Biochemist: Which surface of the target, an HPt domain-containing protein from Magnetospirillum, does this antibody Fv cover?

The target sequence is: MSRVVPPAIPAGLEGLLGRFIEEMQGDLARLLALAESGDDGLAEHLHAMRGKCAMFGEDILFAELSAIEAGGRPDSLQLAAISARVAELASLRDTPGS

The starting Fv is: VH: EVQLQQSGAELVRPGALVKLSCKASGFTFTSHFIHWVKQRPEQGLEWIGRIDPENGDTIYDPKFQGKASITADTSSNTAYLQLSSLTSEDTAVYYCARGLGKKYPLGMDYWGQGTSVTVSS VL: DIQMTQSPASLSVSVGETVTITCRASENISFNIAWYQQKQGKSPQLLVYAIAARADGVPSRFSGSGSGTQYSLKINSLQSEDFGNYYCQHHDPNSPSTFGGGTKLEIK

Predicted structure:
């Protein structure tokens, strides 16, 4: 039903899309754990995730991660949206460049 | 080194009552829900319920209301599943599992080894 | 209560193939989904949760997808150790949880 908007991948990084997706799946797991526990690593982790998104031209996830208030915690709606976008990215491994 | 060590196999008669234990180590017991899951021979997984060890709050699948009672003892880091009025339908392996989160849907990341309960007809 | 309809009930496949297992929820479950693997004689192990989050130590060939009422677990390039049973779960920490009926993945 929905169209998956692919990242605007910079030239030379197309072959690394699979690794980027794998990293986002692990980064999502860590994001959820940090949100759950309230540990001090959240801001640094968000920064690192956004950096990877920026590197790969992944503007949608970048914007979702950036909407999390500085020094704050994500709520369930934000986490659900982030989780859904990571899932959309994972679906692109079957149809590269879509 | 998260561990959930479950009590040993039980061979019991119909109509009896059994209380299974699940001793937790390697994590803060009160920071995680403890879930109980039933698996009949050659069958799938059935979620029974879970307890918050911090305050004793429980949630059960409606089909286990009146059959199952879940408790926890924070002094021994042990959760319990009590099954009453046993019938052959209760013959199964029972697992305890740690819920990774109380706020978010992070799954049940660590499972005990299971306790076999056999109700002889 | 939320019902999870898992399909297929069984699959017979070869090492190296790609497999997709699906679950349909009776209502929108947002990101309240988890996937487990259970090998013969062993306890279940968490694979994926919150749609796409991969549990520690789980190979990247396992991936979750879906939204709303339709969710999938995909296993790329099956390995011999991947044969066993798979279960989806509606997992919400503050309401009753429900497993799907399971999928038996067998070697062809």
């Amino acid at each position: 039903m929905s169209r998956v908007v692919p990242p605007a991948i910079p030239a030379g990084l197309e072959g690394l899309l699979g690794r980027f997706i794998e990293e986002m799946q692990g980064d999502l797991a860590r994001l959820l754990a940090l949100a759950e526990s309230g540990d001090d690593g959240l801001a640094e982790h968000l920064h690192a995730m956004r950096g990877k998104c920026a590197m790969f031209g992944e503007d949608i996830l970048f914007a979702e991660l950036s909407a999390i208030e500085a020094g704050g915690r994500p709520d369930s709606l934000q986490l659900a949206a982030i989780s859904a976008r990571v899932a959309e990215l994972a679906s692109l491994r079957d149809t590269p460049g879509s | 080194e998260v561990q959930l060590q479950q009590s040993g196999a039980e061979l019991v008669r119909p109509g009896a009552l059994v209380k299974l234990s699940c001793k937790a180590s390697g994590f803060t017991f009160t920071s995680h829900f403890i879930h109980w899951v039933k698996q009949r021979p050659e069958q799938g997984l059935e979620w029974i319920g879970r307890i918050d060890p911090e305050n004793g709050d429980t949630i059960y699948d409606p089909k286990f209301q009146g059959k199952a009672s879940i408790t926890a003892d924070t002094s021994s880091n042990t959760a319990y599943l009590q099954l009453s009025s046993l019938t052959s339908e209760d013959t199964a392996v029972y697992y305890c599992a740690r819920g990774l989160g109380k706020k978010y849907p992070l799954g049940m990341d660590y499972w005990g080894q299971g306790t076999s309960v056999t109700v002889s007809s | 209560d939320i019902q999870m309809t898992q399909s297929p009930a069984s699959l017979s496949v070869s090492v190296g193939e790609t497999v997709t297992i699906t679950c349909r929820a009776s209502e929108n479950i947002s990101f309240n989904i988890a996937w487990y693997q259970q090998k013969q004689g062993k306890s279940p192990q968490l694979l994926v949760y919150a749609i796409a989050a991969r549990a520690d130590g789980v190979p990247s060939r396992f991936s979750g997808s879906g939204s709303g009422t339709q969710y999938s677990l995909k296993i790329n390039s099956l390995q011999s150790e991947d044969f066993g049973n798979y279960y989806c779960q509606h997992h919400d920490p503050n309401s009753p949880s429900t497993f799907g009926g399971g999928t038996k993945l067998e070697i062809k």

Structural biologist: Mainly two helical stretches, one bearing Leu28, Leu32, Ala35 and Glu36, the other Leu79, Ala80, Ser83 and Ala87. CDR-H3 gathers around Glu36, while CDR-L1 and CDR-L2 cover much of the rest. All structures and binding effects here are model predictions, so experiments might show something different. Numbering runs sequentially along each chain; binder residues carry VH or VL, and the others are the target's.

Biochemist: VH Gly101 grazes Glu36, and VL Phe31 rests against Leu79, Ala80 and Ser83. Would you expect VH Gly101Ser with VL Phe31His to help this binder engage the target?

Structural biologist: No, it should greatly hinder engagement, so the starting design remains the parent. The mutant has no reliable predicted placement. Serine may restrict CDR-H3, or histidine may be too polar for its patch, but the pair doesn't separate those possibilities.

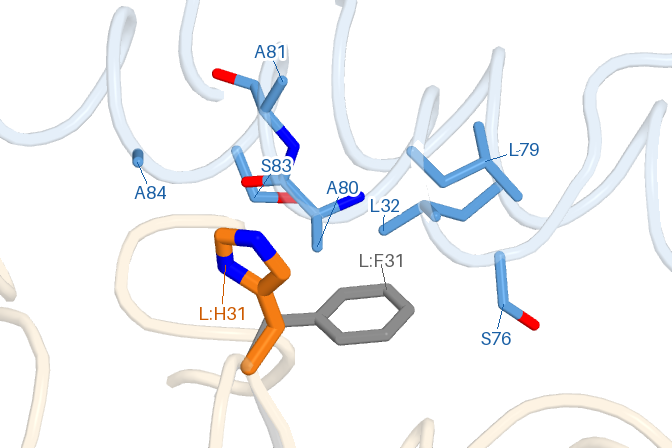
VL Phe31His overlaid on the parent's pose near Leu79, Ala80 and Ser83, with the old side chain gray, the new one orange and target residues blue. These views use one predicted model apiece and draw its polar contacts as dashes; the text counts only contacts that most of the models share.

Biochemist: VH Tyr104 touches Ala35, Glu36 and Leu79 and hydrogen-bonds to the Pro74 backbone. VL Arg54 hydrogen-bonds to Gln25. What's your best estimate of whether VH Tyr104Phe with VL Arg54Leu strengthens, weakens or preserves binding?

Structural biologist: Strengthens it greatly, by this estimate, and both substitutions enter the parent. Those two hydrogen bonds disappear, but VH Phe104 keeps the packing and a backbone hydrogen bond to Glu36, and adds Ser76. VL Leu54 still touches Gln25. Perhaps the polar groups don't repay the cost of shedding water, though neither substitution can take sole credit.

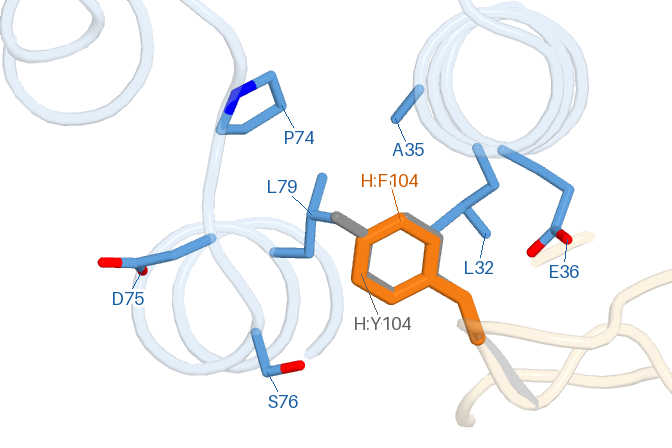
VH Tyr104Phe among Ala35, Glu36, Pro74, Ser76 and Leu79.

Biochemist: VH Lys102 makes a backbone hydrogen bond to Glu36, while VL Ser95, in CDR-L3, has no persistent target contact. Might the VH Lys102Gly, VL Ser95Arg mutant be expected to bind more poorly?

Structural biologist: Yes, poorer binding is expected, and neither is kept. The Fv sits differently, with neither new residue holding onto the target. Glycine could loosen the loop at Glu36, although the added arginine may also matter.

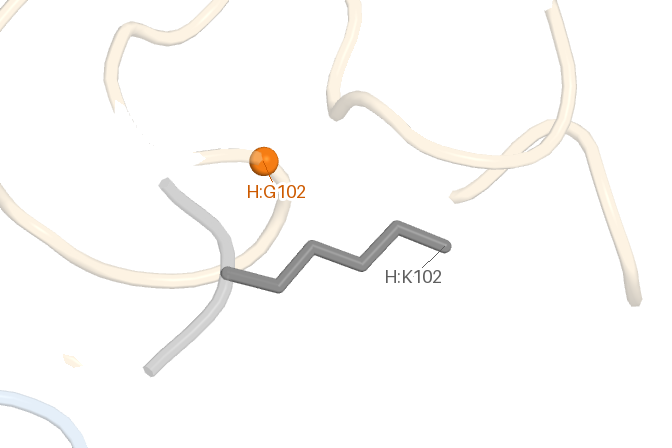
VH Lys102Gly, with the parent superimposed on the mutant and no target residue near enough to draw.

Biochemist: VH Leu106, in CDR-H3, lies against Leu32 and Glu36. Would you expect VH Leu106Ile to help?

Structural biologist: No, it should hinder engagement severely, so leucine stays. The modelled Fv adopts another pose, where the isoleucine meets Met55. Isoleucine is similarly hydrophobic but branches closer to the backbone, which suggests that shape matters beside Leu32.

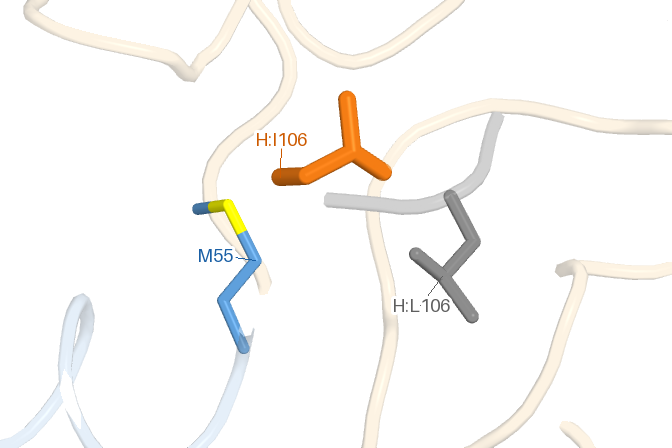
VH Leu106Ile near Met55, with the parent superimposed on the mutant.

Biochemist: VL Phe31, in CDR-L1, covers Leu79, Ala80 and Ser83. Could you estimate whether VL Phe31Leu strengthens, weakens or preserves binding?

Structural biologist: Strengthens, by this estimate, and this mutant becomes the parent. Leucine keeps Leu79 and Ala80 but releases Ser83. VL Ala50 gains contact with Leu32 and a backbone hydrogen bond to Ser83, while VH Phe104 loses Ser76 and VL Ile51 loses Ala84 and Ala87. The smaller side chain may let CDR-L2 settle more favorably against the helices.

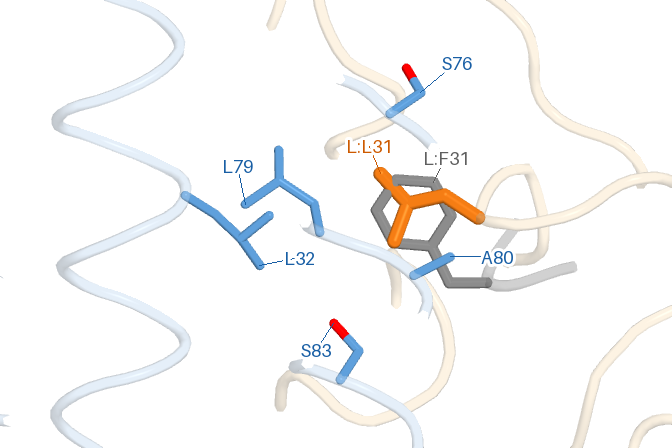
VL Phe31Leu beside Leu79, Ala80 and Ser83.

Biochemist: VH Lys103 leans on Glu36 and makes a backbone hydrogen bond to it, but lies near Arg73, another positive charge. Might VH Lys103Gly be expected to bind more poorly?

Structural biologist: Yes, far poorer binding is expected, and the parent stands. No convincing bound arrangement emerges. Any relief from repulsion is probably outweighed by lost packing and a floppier backbone.

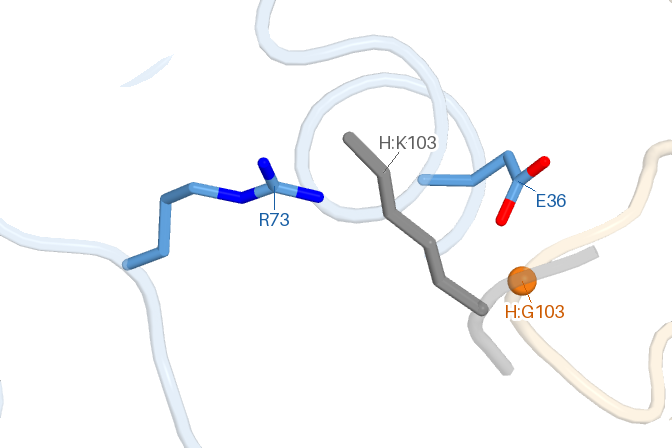
VH Lys103Gly with Glu36 and Arg73.

Biochemist: In CDR-L2, VL Ala50 contacts Leu32 and bonds through its backbone to Ser83, and VL Ala52 touches Ala87. Would you expect VL Ala50Ser with VL Ala52Thr to help?

Structural biologist: No, it should hinder engagement, so both alanines stay. Those contacts persist, and the threonine adds Val86, so the contacts don't explain the decline. Placing hydroxyls against a largely nonpolar surface is one possible cost.

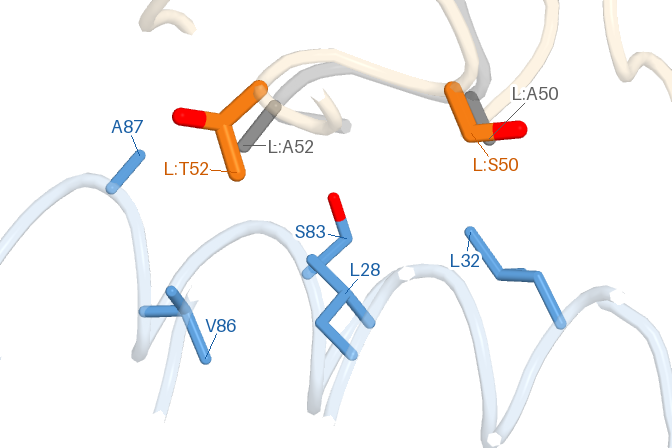
VL Ala50Ser and VL Ala52Thr near Leu32, Ser83, Val86 and Ala87.

Biochemist: Back to VH Lys103, against Glu36 and close to Arg73. What's your best estimate of how VH Lys103His affects binding?

Structural biologist: Preserves it, by this estimate, and the parent keeps lysine. Histidine retains the packing and backbone bond and adds another hydrogen bond to Glu36, without evident benefit. Taken with the glycine mutant, this suggests that having a side chain against Glu36 matters more than a full positive charge.

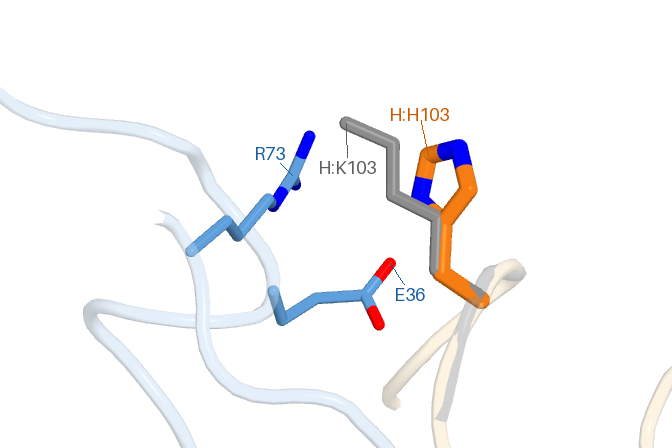
VH Lys103His with Glu36 and Arg73.

Biochemist: VH Lys102 has its backbone bond to Glu36, and VL Leu31 meets Leu79 and Ala80. Might VH Lys102Arg with VL Leu31Ile be expected to bind more poorly?

Structural biologist: Yes, much poorer binding is expected, and neither carries forward. Arginine keeps the backbone bond and isoleucine touches the same residues. Both changes look conservative, and their contacts offer no explanation.

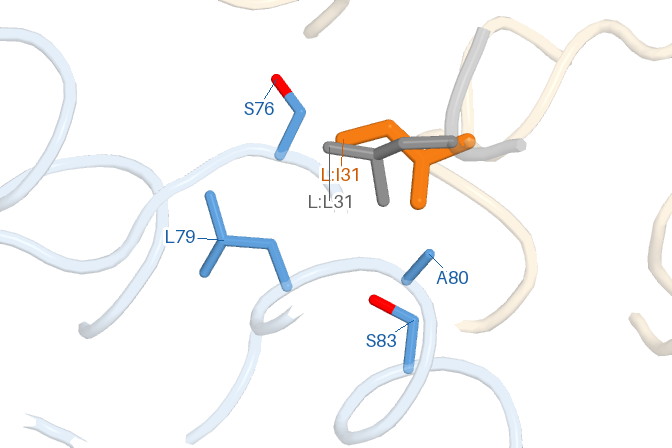
VL Leu31Ile beside Ser76, Leu79, Ala80 and Ser83.

Biochemist: Would you expect VL Leu31His alone to help, at that same contact with Leu79 and Ala80?

Structural biologist: No, it should hinder engagement, so leucine remains. Histidine touches Ala80 and Ser83 but leaves Leu79. VH Phe104 regains Ser76 and VL Ile51 regains Ala84 and Ala87, while VL Ala50 loses Leu32. That largely reverses the earlier rearrangement, suggesting that hydrophobic contact with the target's two leucines is worth more than the recovered contacts.

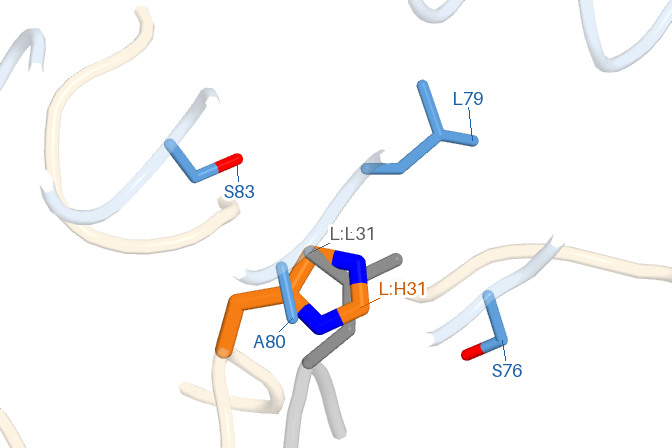
VL Leu31His beside Ser76, Leu79, Ala80 and Ser83.

Biochemist: VH Gly101 only brushes Glu36, while VL Leu31 sits on Leu79 and Ala80. By your estimate, does VH Gly101Glu with VL Leu31Tyr strengthen, weaken or preserve binding?

Structural biologist: Weakens, by this estimate, leaving the parent unchanged. The Fv docks differently: the glutamate forms a salt bridge with Lys52 but lies near the like-charged Glu23, and the tyrosine meets Leu13, Leu16 and Met55. An acid near Glu36 or a bulky polar ring near Leu79 might disfavor the original site.

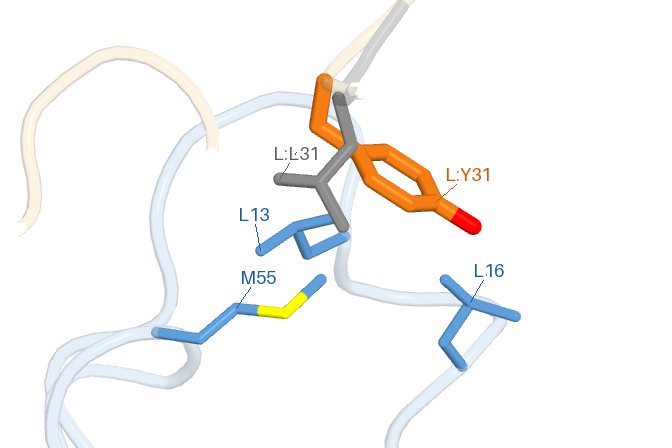
VL Leu31Tyr near Leu13, Leu16 and Met55, with the parent superimposed on the mutant.

Biochemist: VH Leu106 nestles against Leu32 and Glu36. Might the VH Leu106Asp mutant be expected to bind more poorly?

Structural biologist: Yes, far poorer binding is expected, so it is set aside. The Fv cannot be placed with confidence. Aspartate would remove hydrophobic contact with Leu32 and bring negative charge toward Glu36, both plausible penalties.

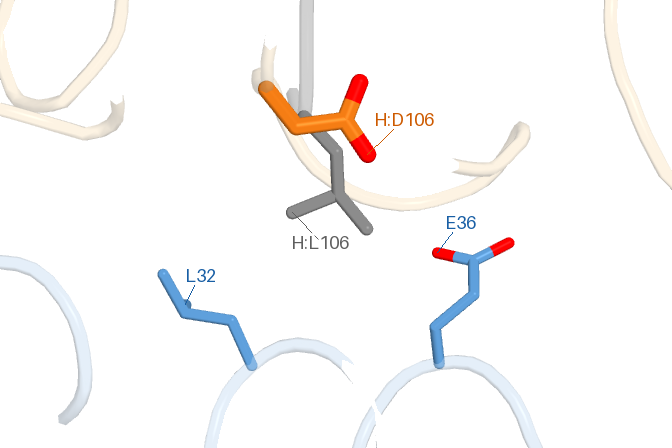
VH Leu106Asp with Leu32 and Glu36.

Biochemist: Take VH Gly101, at the edge of Glu36, and VL Leu31, on Leu79 and Ala80, again. Would you expect VH Gly101Thr with VL Leu31Phe to help?

Structural biologist: No, it should hinder engagement greatly, and neither is adopted. There is no dependable pose to inspect. Restoring phenylalanine undoes an earlier gain, but earlier parents dock with it, so I suspect that threonine also crowds or strains CDR-H3. That substitution isn't isolated here.

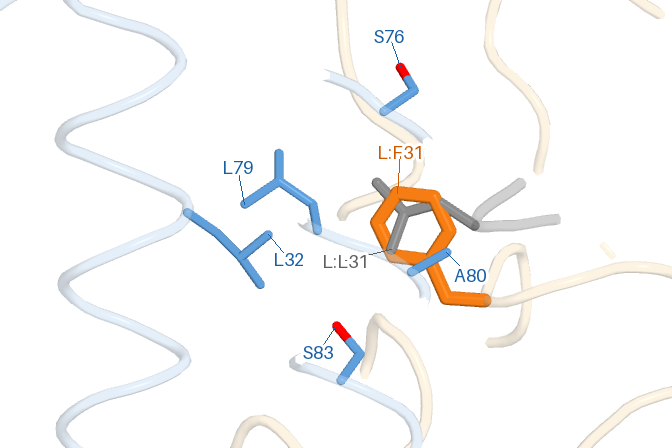
VL Leu31Phe near Leu32, Leu79, Ala80 and Ser83.

Biochemist: VH Lys102 holds Glu36 only through a backbone hydrogen bond. Could you estimate what VH Lys102Asn does to binding?

Structural biologist: Weakens it sharply, by this estimate, so lysine stays. The prediction yields no well-defined complex. Asparagine can offer the same backbone bond in principle, so lysine may contribute through loop conformation or longer-range attraction to Glu36.

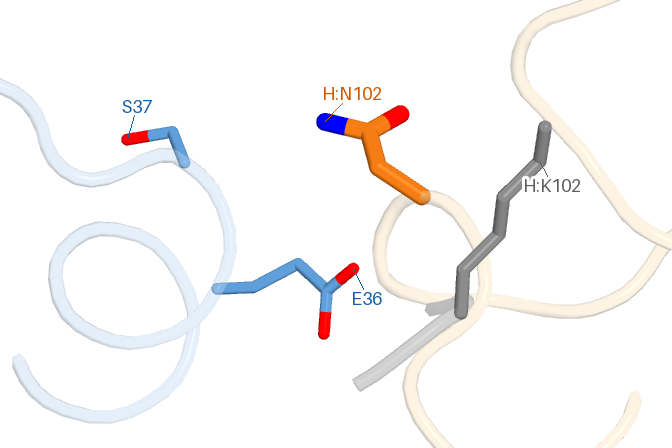
VH Lys102Asn overlaid on the parent's pose, near Glu36 and Ser37.

Biochemist: VH Lys102Arg alone retains the positive charge beside that backbone bond to Glu36. Might it be expected to bind more poorly?

Structural biologist: Yes, much poorer binding is expected, and the parent stands. The bond survives, so the contacts leave this unexplained. Charge alone seems insufficient; perhaps the broad guanidinium group suits the loop less well. Arginine could also account for the earlier loss alongside VL Leu31Ile, leaving that isoleucine's own effect unknown.

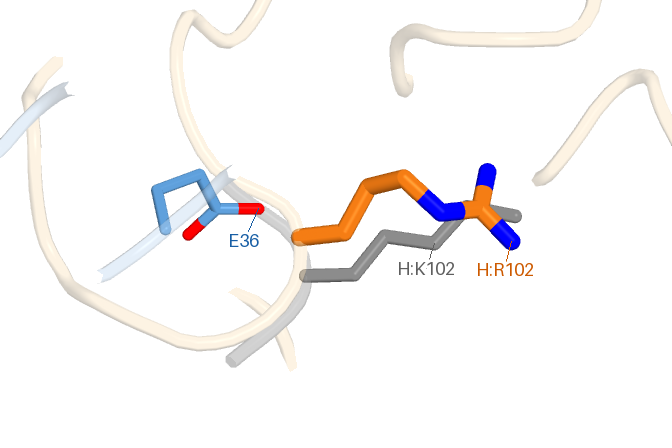
VH Lys102Arg beside Glu36.

Biochemist: VH Leu106 contacts Leu32 and Glu36, and VL Ser30, in CDR-L1, just reaches Ala80. Would you expect VH Leu106Asp with VL Ser30Ala to help?

Structural biologist: No, it should severely hinder engagement, and neither is retained. No trustworthy pose appears, just as with the aspartate alone. That substitution probably dominates, and the alanine shows no sign of rescuing it.

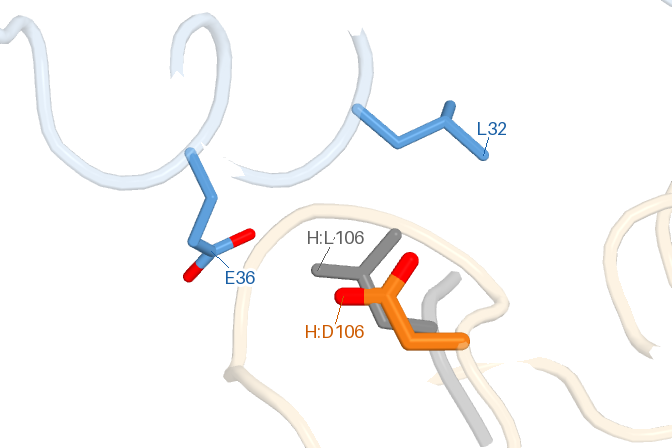
VH Leu106Asp beside Leu32 and Glu36.

Biochemist: VL Ala53, in CDR-L2, touches Leu28, and VH Leu106 covers Leu32 and Glu36. Might VH Leu106Ala with VL Ala53Asp be expected to bind more poorly?

Structural biologist: Yes, far poorer binding is expected, so the parent is kept. The mutant's placement is uncertain. Alanine may leave a gap at Leu32, and aspartate would press a charge against Leu28; either could be responsible.

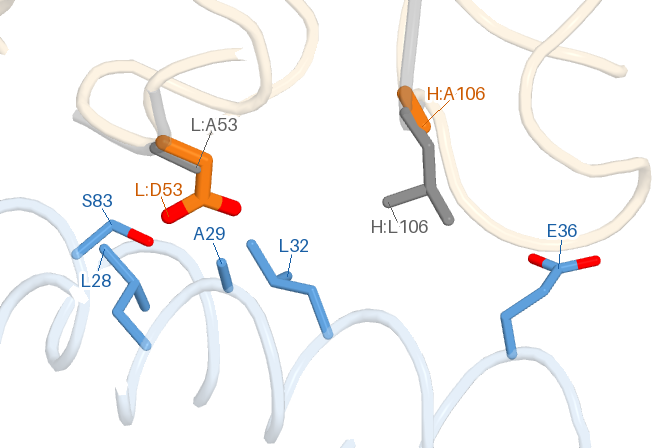
VH Leu106Ala and VL Ala53Asp overlaid on the parent's pose, near Leu28, Leu32 and Glu36.

Biochemist: Which design comes out best overall?

Structural biologist: The one carrying VH Tyr104Phe, VL Arg54Leu and VL Phe31Leu. It is predicted to bind far better than the starting Fv, with a confidently modelled interface.

Its sequence is: VH: EVQLQQSGAELVRPGALVKLSCKASGFTFTSHFIHWVKQRPEQGLEWIGRIDPENGDTIYDPKFQGKASITADTSSNTAYLQLSSLTSEDTAVYYCARGLGKKFPLGMDYWGQGTSVTVSS VL: DIQMTQSPASLSVSVGETVTITCRASENISLNIAWYQQKQGKSPQLLVYAIAALADGVPSRFSGSGSGTQYSLKINSLQSEDFGNYYCQHHDPNSPSTFGGGTKLEIK

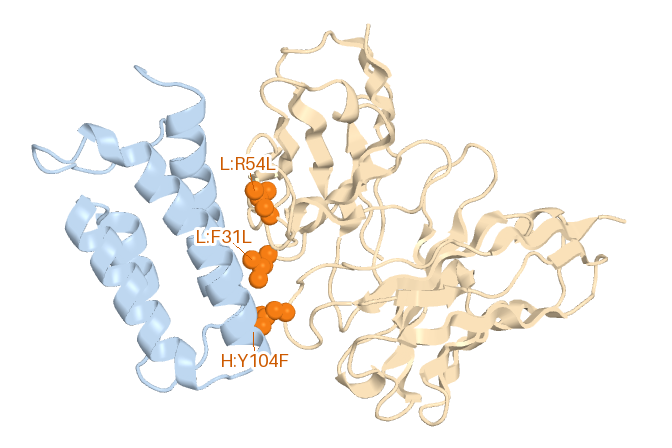
The whole final complex, with the target pale blue, the binder pale orange and the side chains from VH Tyr104Phe, VL Phe31Leu and VL Arg54Leu as orange spheres.

Biochemist: So what does this target want from a binder?

Structural biologist: The predictions favor backbone hydrogen bonds to Glu36 from VH positions 102 to 104, flanked by well-fitted hydrophobic side chains. They prefer lysine at VH 102, accept lysine or histidine at VH 103, and favor leucine both at VH 106, against Leu32, and at VL 31, against Leu79 and Ala80. VH Phe104, over Ala35 and Leu79, and VL Leu54 are favored as a pair. Small nonpolar residues at VL 50, 52 and 53 appear to suit the helices. VL Tyr49 on Leu32, VL Ile51 on Ser83 and the salt bridge from VL Lys74 to Asp94 complete the interface, though no mutant probes them.

The predictions argue against isoleucine or aspartate at VH 106, arginine or asparagine at VH 102, glycine at VH 103 and histidine at VL 31. Replacing VH Gly101 or making the CDR-L2 alanines polar also looks unfavorable, though only paired substitutions support that. On this surface, they favor a close nonpolar fit and a preserved CDR-H3 shape over additional polar groups.